The binder covers a patch on a bacterial glutaredoxin domain-containing protein where the end of a helix lies beside two strands and the turn joining them. The surface mixes charged side chains, hydrophobic ones and exposed backbone.

Target sequence: MDKVLIFGKDDCPYTSGAREDYIGRGIPFEYINVKKSKDGMKKMLEYSGGRREVPVIVEGKKITVGFGGGT

The binder is an antibody Fv, and it starts as: VH: EVQLVQSGAEVKKPGSSVKVSCKASGYSFTYQAISWVRQAPGQGLEWMGEINLILKKAYYAQKFQGRVTITADESTSTAYMELSSLRSEDTAVYYCAREEILAQYLEYWGQGTLVTVSS VL: NFMLTQPHSVSESPGKTVTISCTRSSGDIRGNSVQWYQQRPGSAPTTVIYRYSNRPSGVPDRFSGSIDSSSNSASLTISGLKTEDEADYYCQSLDSSVDDDVFGGGTKLTVL

A model of the two together, with the target as the first chain:
């Protein structure tokens, strides 16, 4: 199983919610702050098909934009 | 208009292989996944696997691991499913279907390809 | 790994309402979204519901989807039944533990 990727930004409550949810379930993930990384932003846009809304979560074959119904 | 057009029906002998093609038109091929779903006569739908064009990776149902290979040629917008070591129980209609990855459902389906395996 | 269990068949009269259940055998039904597919005889399947309750463009609003956490199930409801609704219906969800798509066994709807 590939490592979970969470693309987001520190001031996004849905990004924070996603990180807290994965921590609470004991599921390891890599957090990528797209405001601090040009490469991170580029990767996120590749996964999201050009959508800039955060968070973008990659888990196995599942790619989602948003968490808990929000961005 | 999105269309998925599959290759024609095939009759195969046990122990041989079959390769079914699925050509997509009318939309970009790059932000999609192509799934393969089969249906034996009188039976339900059975997922075989997919090629995910965002993740650049194929995924296979555990039942078919080792017998199925799913590939894509982005230059021709065509996906392929190859099933080896065919048995009579592999007789089925094989569908390709296009997944909107971000929506997570199979939005467009091909017409189906009947593969008959008989001795 | 889990199974999705559907009734083998349901029937109802034109103009009435039918509900088809899809029960997940283990793990929470809310863990991964549920889709519903319609397959008329001799045809490829088409999508009628995705992500529990959303309708693709062109699907009539008499098709609706719902979930019930207490029974760990999803449901497809078809109101104002028409003879053209006679078909097989399949639910589907992702098994994220192995990245497999899982289909229910299918339900034959007869409109009499």

Residues are numbered sequentially along each chain, not by an antibody scheme. All structures and outcomes here are computed predictions about the interface, not measurements. Each step starts from the best design so far.

What happens when light-chain D101E lengthens an acidic side chain in CDR-L3?

Result: The change is predicted to be harmless but brings no gain, so it is not kept. Like aspartate, glutamate forms a salt bridge with target Lys61, and it also rests against that lysine. Heavy-chain Trp47 gains contact with the same lysine while light-chain Leu94 loses it, which suggests an even trade.

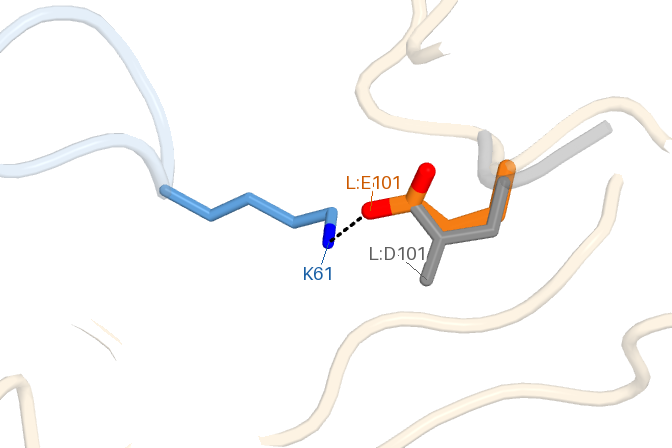
Light-chain D101E is shown beside target Lys61, with the old side chain gray, the new one orange and the target blue. Throughout, dashed lines are the polar contacts of just the one model drawn; the text goes by what most predictions agree on, which may be fewer bonds.

How does the design respond when light-chain D99G removes a side chain from the same loop?

Result: This is predicted to impair binding severely, and it is dropped. Light-chain Asp99 lies against target Gly60 and Lys61 and hydrogen-bonds to the lysine's backbone. The variant cannot be placed reliably on the target, but glycine plausibly gives up that hold and loosens the loop.

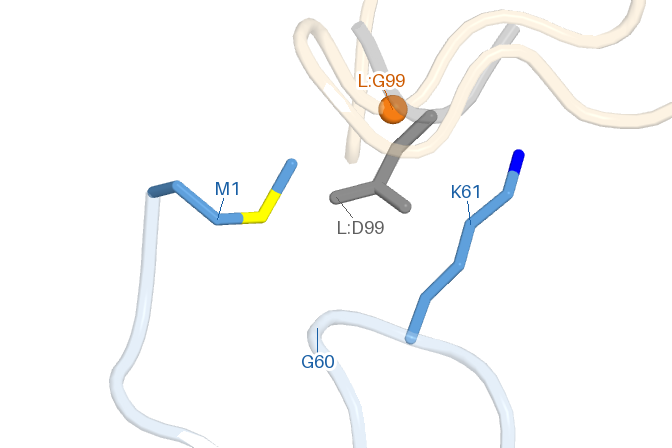
Light-chain D99G is shown with target Met1, Gly60 and Lys61.

What comes of heavy-chain K57R, which exchanges one positive residue for another in CDR-H2?

Result: Predicted binding is essentially unchanged, and lysine stays. Both side chains form a salt bridge with target Asp2, so either seems to serve.

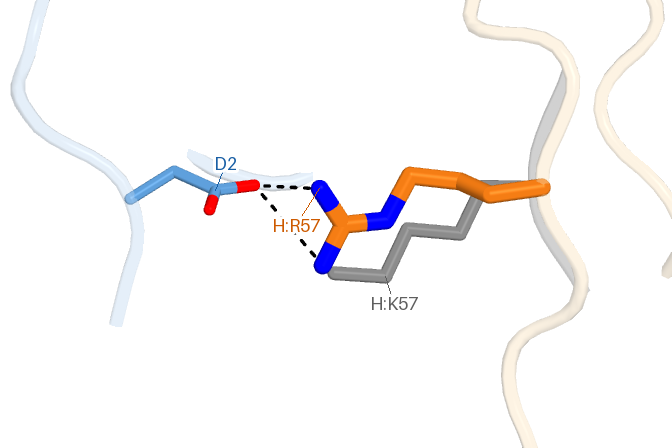
Heavy-chain K57R appears beside target Asp2.

What if heavy-chain Y59L in CDR-H2 comes together with heavy-chain L102V in CDR-H3?

Result: The pair is predicted to be very harmful and is set aside. Beforehand, heavy-chain Tyr59 leans on target Lys61, and heavy-chain Leu102 meets target Ser48 and Ile63. Afterward, no dependable bound arrangement emerges. Smaller side chains may leave gaps, though neither change can be blamed individually.

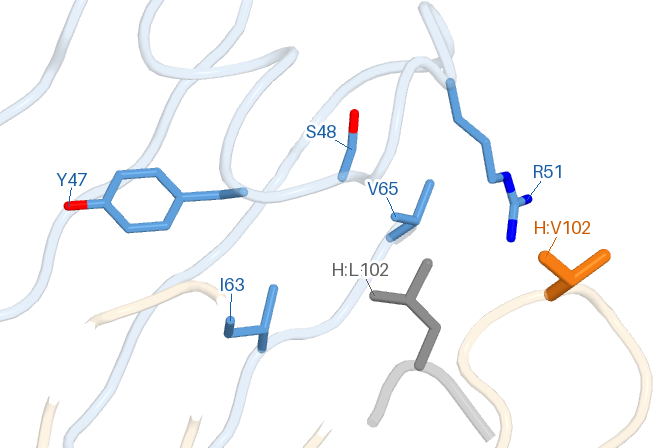
Heavy-chain L102V is laid onto the earlier design's pose, near target Tyr47, Ser48, Arg51, Ile63 and Val65.

What does light-chain S96I do by putting a branched hydrophobic residue in CDR-L3?

Result: It is predicted to improve binding and is carried forward. Serine only grazes target Met1, whereas isoleucine settles against target Glu59. Even a charged residue has a hydrocarbon stem, and covering it may explain the gain.

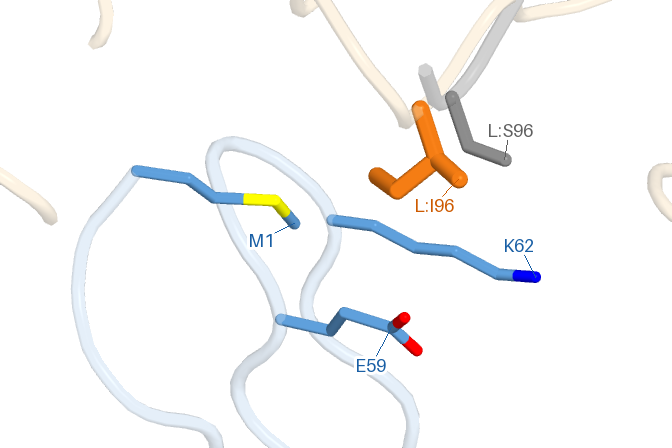
Light-chain S96I is shown with target Met1, Glu59 and Lys62.

How do heavy-chain Y59F and light-chain D99S fare, one removing a hydroxyl and the other a charge?

Result: Together they are predicted to be helpful, and both join the best design so far. Heavy-chain Phe59 keeps the ring against target Lys61 and also reaches target Gly60. Light-chain Ser99 leaves that glycine but retains aspartate's contact with the lysine, including the backbone hydrogen bond, so a charge seems unnecessary here. Heavy-chain Trp47, in the framework, now touches target Lys61, and light-chain Ile96 reaches target Lys62. The credit cannot be divided between the changes.

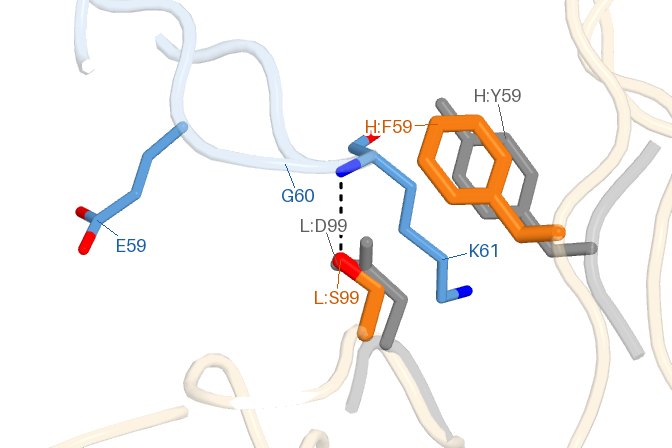
Light-chain D99S and heavy-chain Y59F appear with target Glu59, Gly60 and Lys61.

What follows when light-chain I96Y brings an aromatic ring into CDR-L3?

Result: The ring is predicted to impair binding greatly, so isoleucine remains. Isoleucine touches target Glu59 and Lys62; tyrosine keeps only the lysine and adds a hydrogen bond to it. Meanwhile, light-chain Asn32 loses its hydrogen bond to that lysine, and target Lys61 loses both its backbone bond to light-chain Ser99 and its contact with heavy-chain Trp47. The bulkier residue appears to gain its bond at its neighbours' expense.

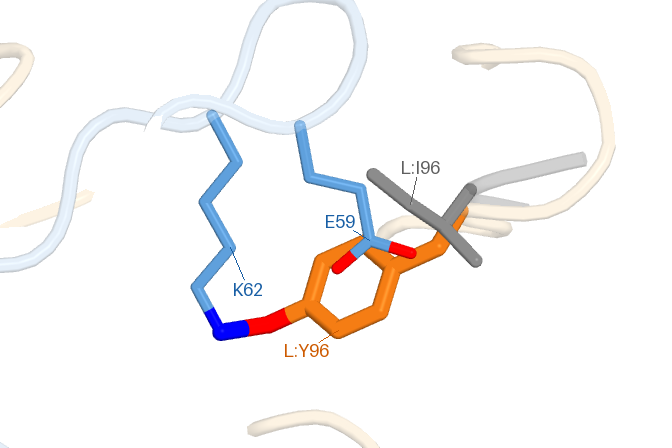
Light-chain I96Y is shown beside target Glu59 and Lys62.

What about light-chain D28S and R30T, which replace opposite charges in CDR-L1 with small polar residues?

Result: The pair is predicted to be harmless, without benefit, and is not adopted. Neither position makes lasting contact with the target before or after, which probably explains the indifference.

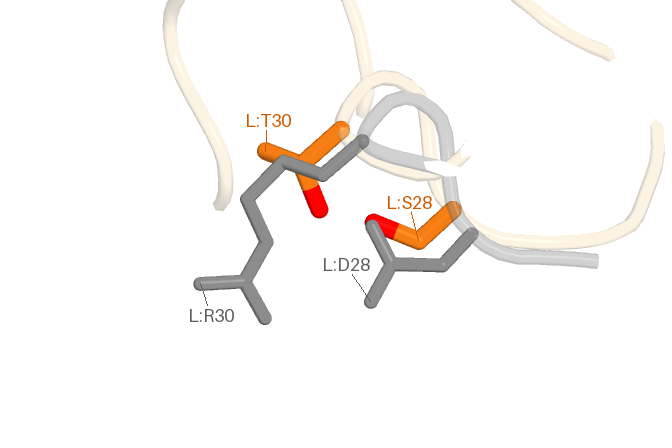
Light-chain D28S and R30T are shown with no target residue close enough to draw.

How does heavy-chain L55Y, a larger side chain in CDR-H2, affect the design?

Result: This step is predicted to be very harmful, and leucine is retained. Heavy-chain Leu55 nestles among target Tyr47, Lys61 and Ile63, where helix meets strand. The tyrosine variant has no trustworthy modelled position; the space may be too tight or too hydrophobic for a ring bearing a hydroxyl.

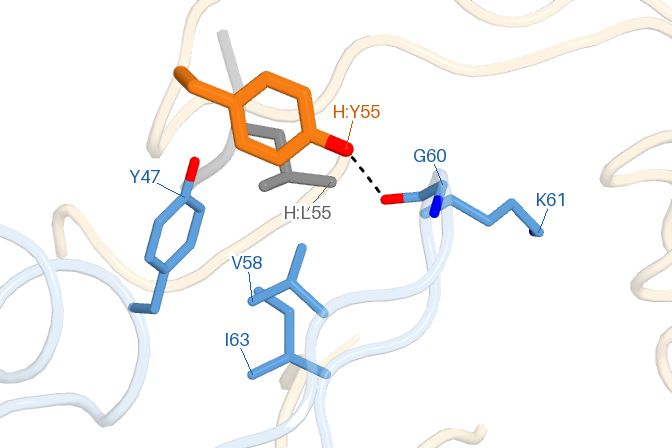
Heavy-chain L55Y appears among target Tyr47, Val58, Gly60, Lys61 and Ile63.

And what of heavy-chain L55H combined with light-chain S99V?

Result: The combination is predicted to impair binding sharply and is discarded. With no reliable complex, the old contacts are the only guide. Polar histidine may suit leucine's hydrophobic niche poorly, while valine lacks the hydroxyl that serine can offer the backbone of target Lys61. Either change, or both, could be responsible.

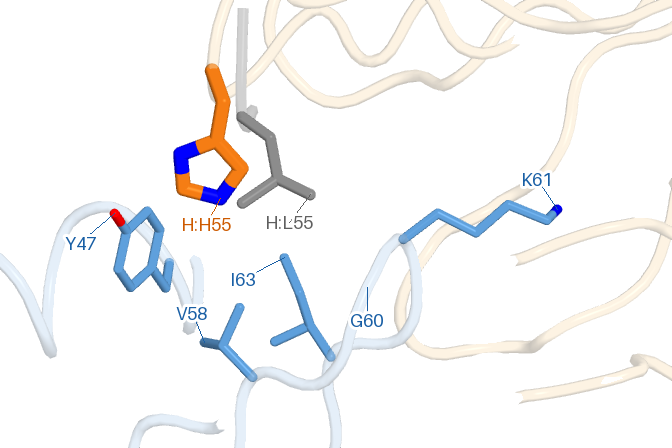
Heavy-chain L55H is laid onto the earlier design's pose, with target Tyr47, Val58, Gly60, Lys61 and Ile63.

What happens if light-chain I96Y is paired with heavy-chain Q104S, a shorter side chain in CDR-H3?

Result: These changes are predicted to be highly harmful, and neither is kept. Heavy-chain Gln104 lies along target Lys62 and hydrogen-bonds to the backbone of target Ile63, whereas serine scarcely reaches the lysine. Tyrosine again bonds to that lysine and leaves target Glu59, and light-chain Asn32 again loses its bond. Because tyrosine alone does great damage, the cost of the serine is unclear.

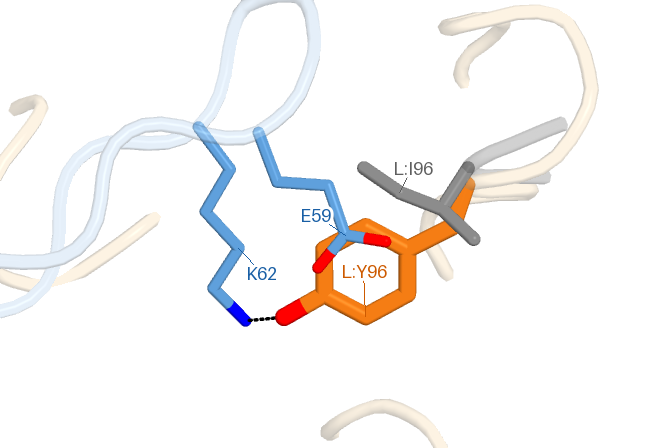
Light-chain I96Y is drawn with target Glu59 and Lys62.

How do light-chain L94I and S97T behave, both placing a branch next to the CDR-L3 backbone?

Result: They are predicted to be harmful and are left behind. Light-chain Leu94 spans target Lys61 and Lys62, but isoleucine touches only the former. Light-chain residue 97 brushes target Met1 either way. Heavy-chain Asn52 gains a hydrogen bond to the backbone of target Lys61, apparently too little to compensate.

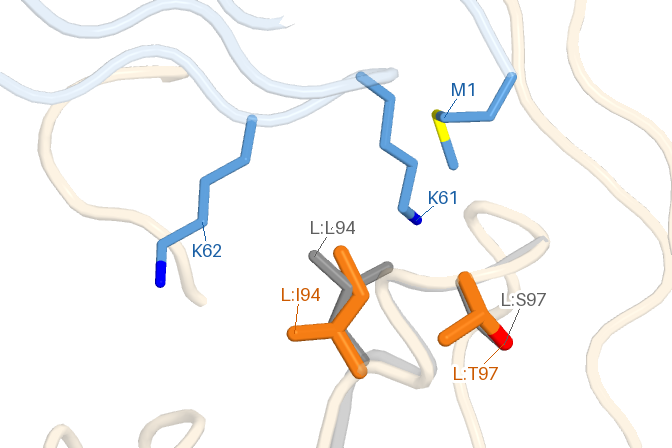
Light-chain L94I and S97T appear with target Met1, Lys61 and Lys62.

What is the effect of heavy-chain F59T with light-chain S99Q, shrinking one side chain and lengthening the other?

Result: The step is predicted to impair binding severely and is not taken up. Heavy-chain Phe59 covers target Gly60 and Lys61, and light-chain Ser99 bonds to the backbone of that turn; how the variant sits is uncertain. Threonine may cover too little, or glutamine may be too long, but the two effects cannot be separated.

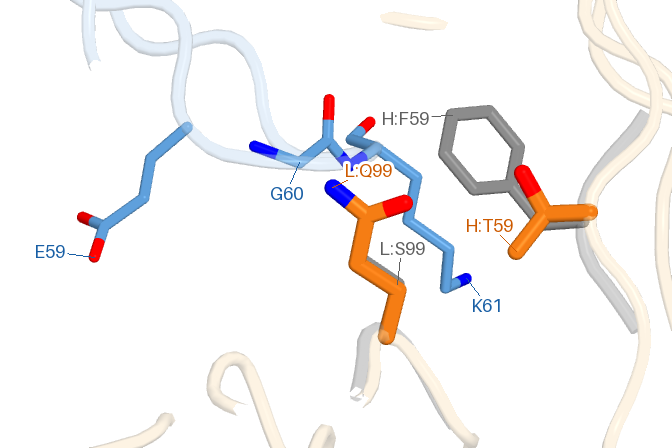
Light-chain S99Q and heavy-chain F59T are laid onto the earlier design's pose, beside target Glu59, Gly60 and Lys61.

What does light-chain S97T do on its own?

Result: Alone it is predicted to be harmless, though no better, so serine stays. Both residues merely skim target Met1. This points to light-chain L94I, perhaps through its lost contact with target Lys62, as the likely source of harm when the two are paired.

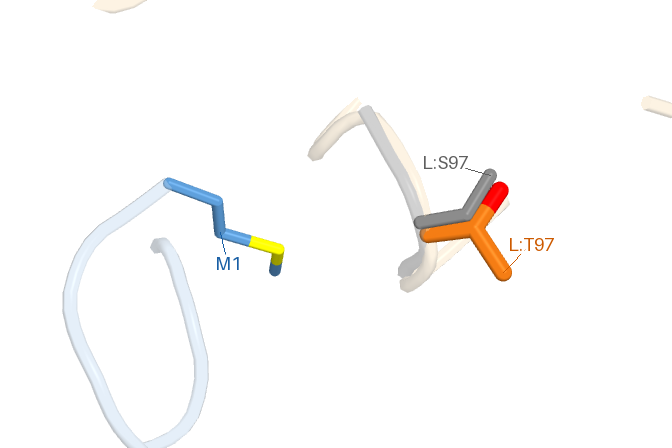
Light-chain S97T is shown near target Met1.

What happens when heavy-chain I54V trims a carbon from a CDR-H2 side chain?

Result: Valine is predicted to improve binding and is kept. It touches target Tyr47 and Ile63 just as isoleucine does, so the contacts do not explain the gain.

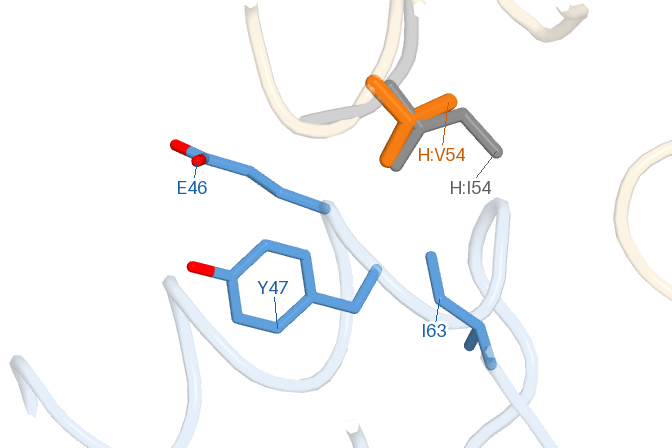
Heavy-chain I54V appears with target Glu46, Tyr47 and Ile63.

The best design overall carries heavy-chain I54V and Y59F with light-chain S96I and D99S. It is predicted to bind far better than the starting design, and its interface is modelled with confidence.

Final sequences: VH: EVQLVQSGAEVKKPGSSVKVSCKASGYSFTYQAISWVRQAPGQGLEWMGEINLVLKKAFYAQKFQGRVTITADESTSTAYMELSSLRSEDTAVYYCAREEILAQYLEYWGQGTLVTVSS VL: NFMLTQPHSVSESPGKTVTISCTRSSGDIRGNSVQWYQQRPGSAPTTVIYRYSNRPSGVPDRFSGSIDSSSNSASLTISGLKTEDEADYYCQSLDISVSDDVFGGGTKLTVL

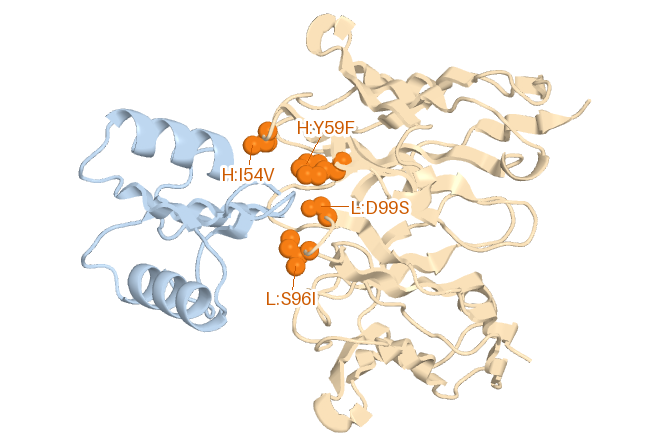
The whole final complex is shown with the target pale blue, the binder pale orange and the side chains that differ from the start as orange spheres.

What, then, does this target want? The predictions favor surrounding target Lys61 with acids, from heavy-chain Glu50 and Glu99 and light-chain Asp101, and with hydrophobic side chains, from heavy-chain Trp47, Leu55 and Phe59 and light-chain Leu94. At this turn they favor an aromatic ring at heavy-chain 59 and a short hydrogen-bonding residue at light-chain 99. Target Lys62 is held by a hydrogen bond from light-chain Asn32 and flanked by light-chain Leu94 and Ile96 and heavy-chain Gln104.

Around target Tyr47 and Ile63, the favored design uses aliphatic residues: heavy-chain Val54, Leu55, Ile101 and Leu102. At the edges, heavy-chain Tyr31 bonds to the backbone at the end of the target's helix, and either lysine or arginine at heavy-chain 57 pairs with target Asp2.

The predictions argue against tyrosine at heavy-chain 55 or light-chain 96, glycine at light-chain 99 and probably isoleucine at light-chain 94. Losing the ring at heavy-chain 59 also looks risky, though that evidence comes only from paired changes.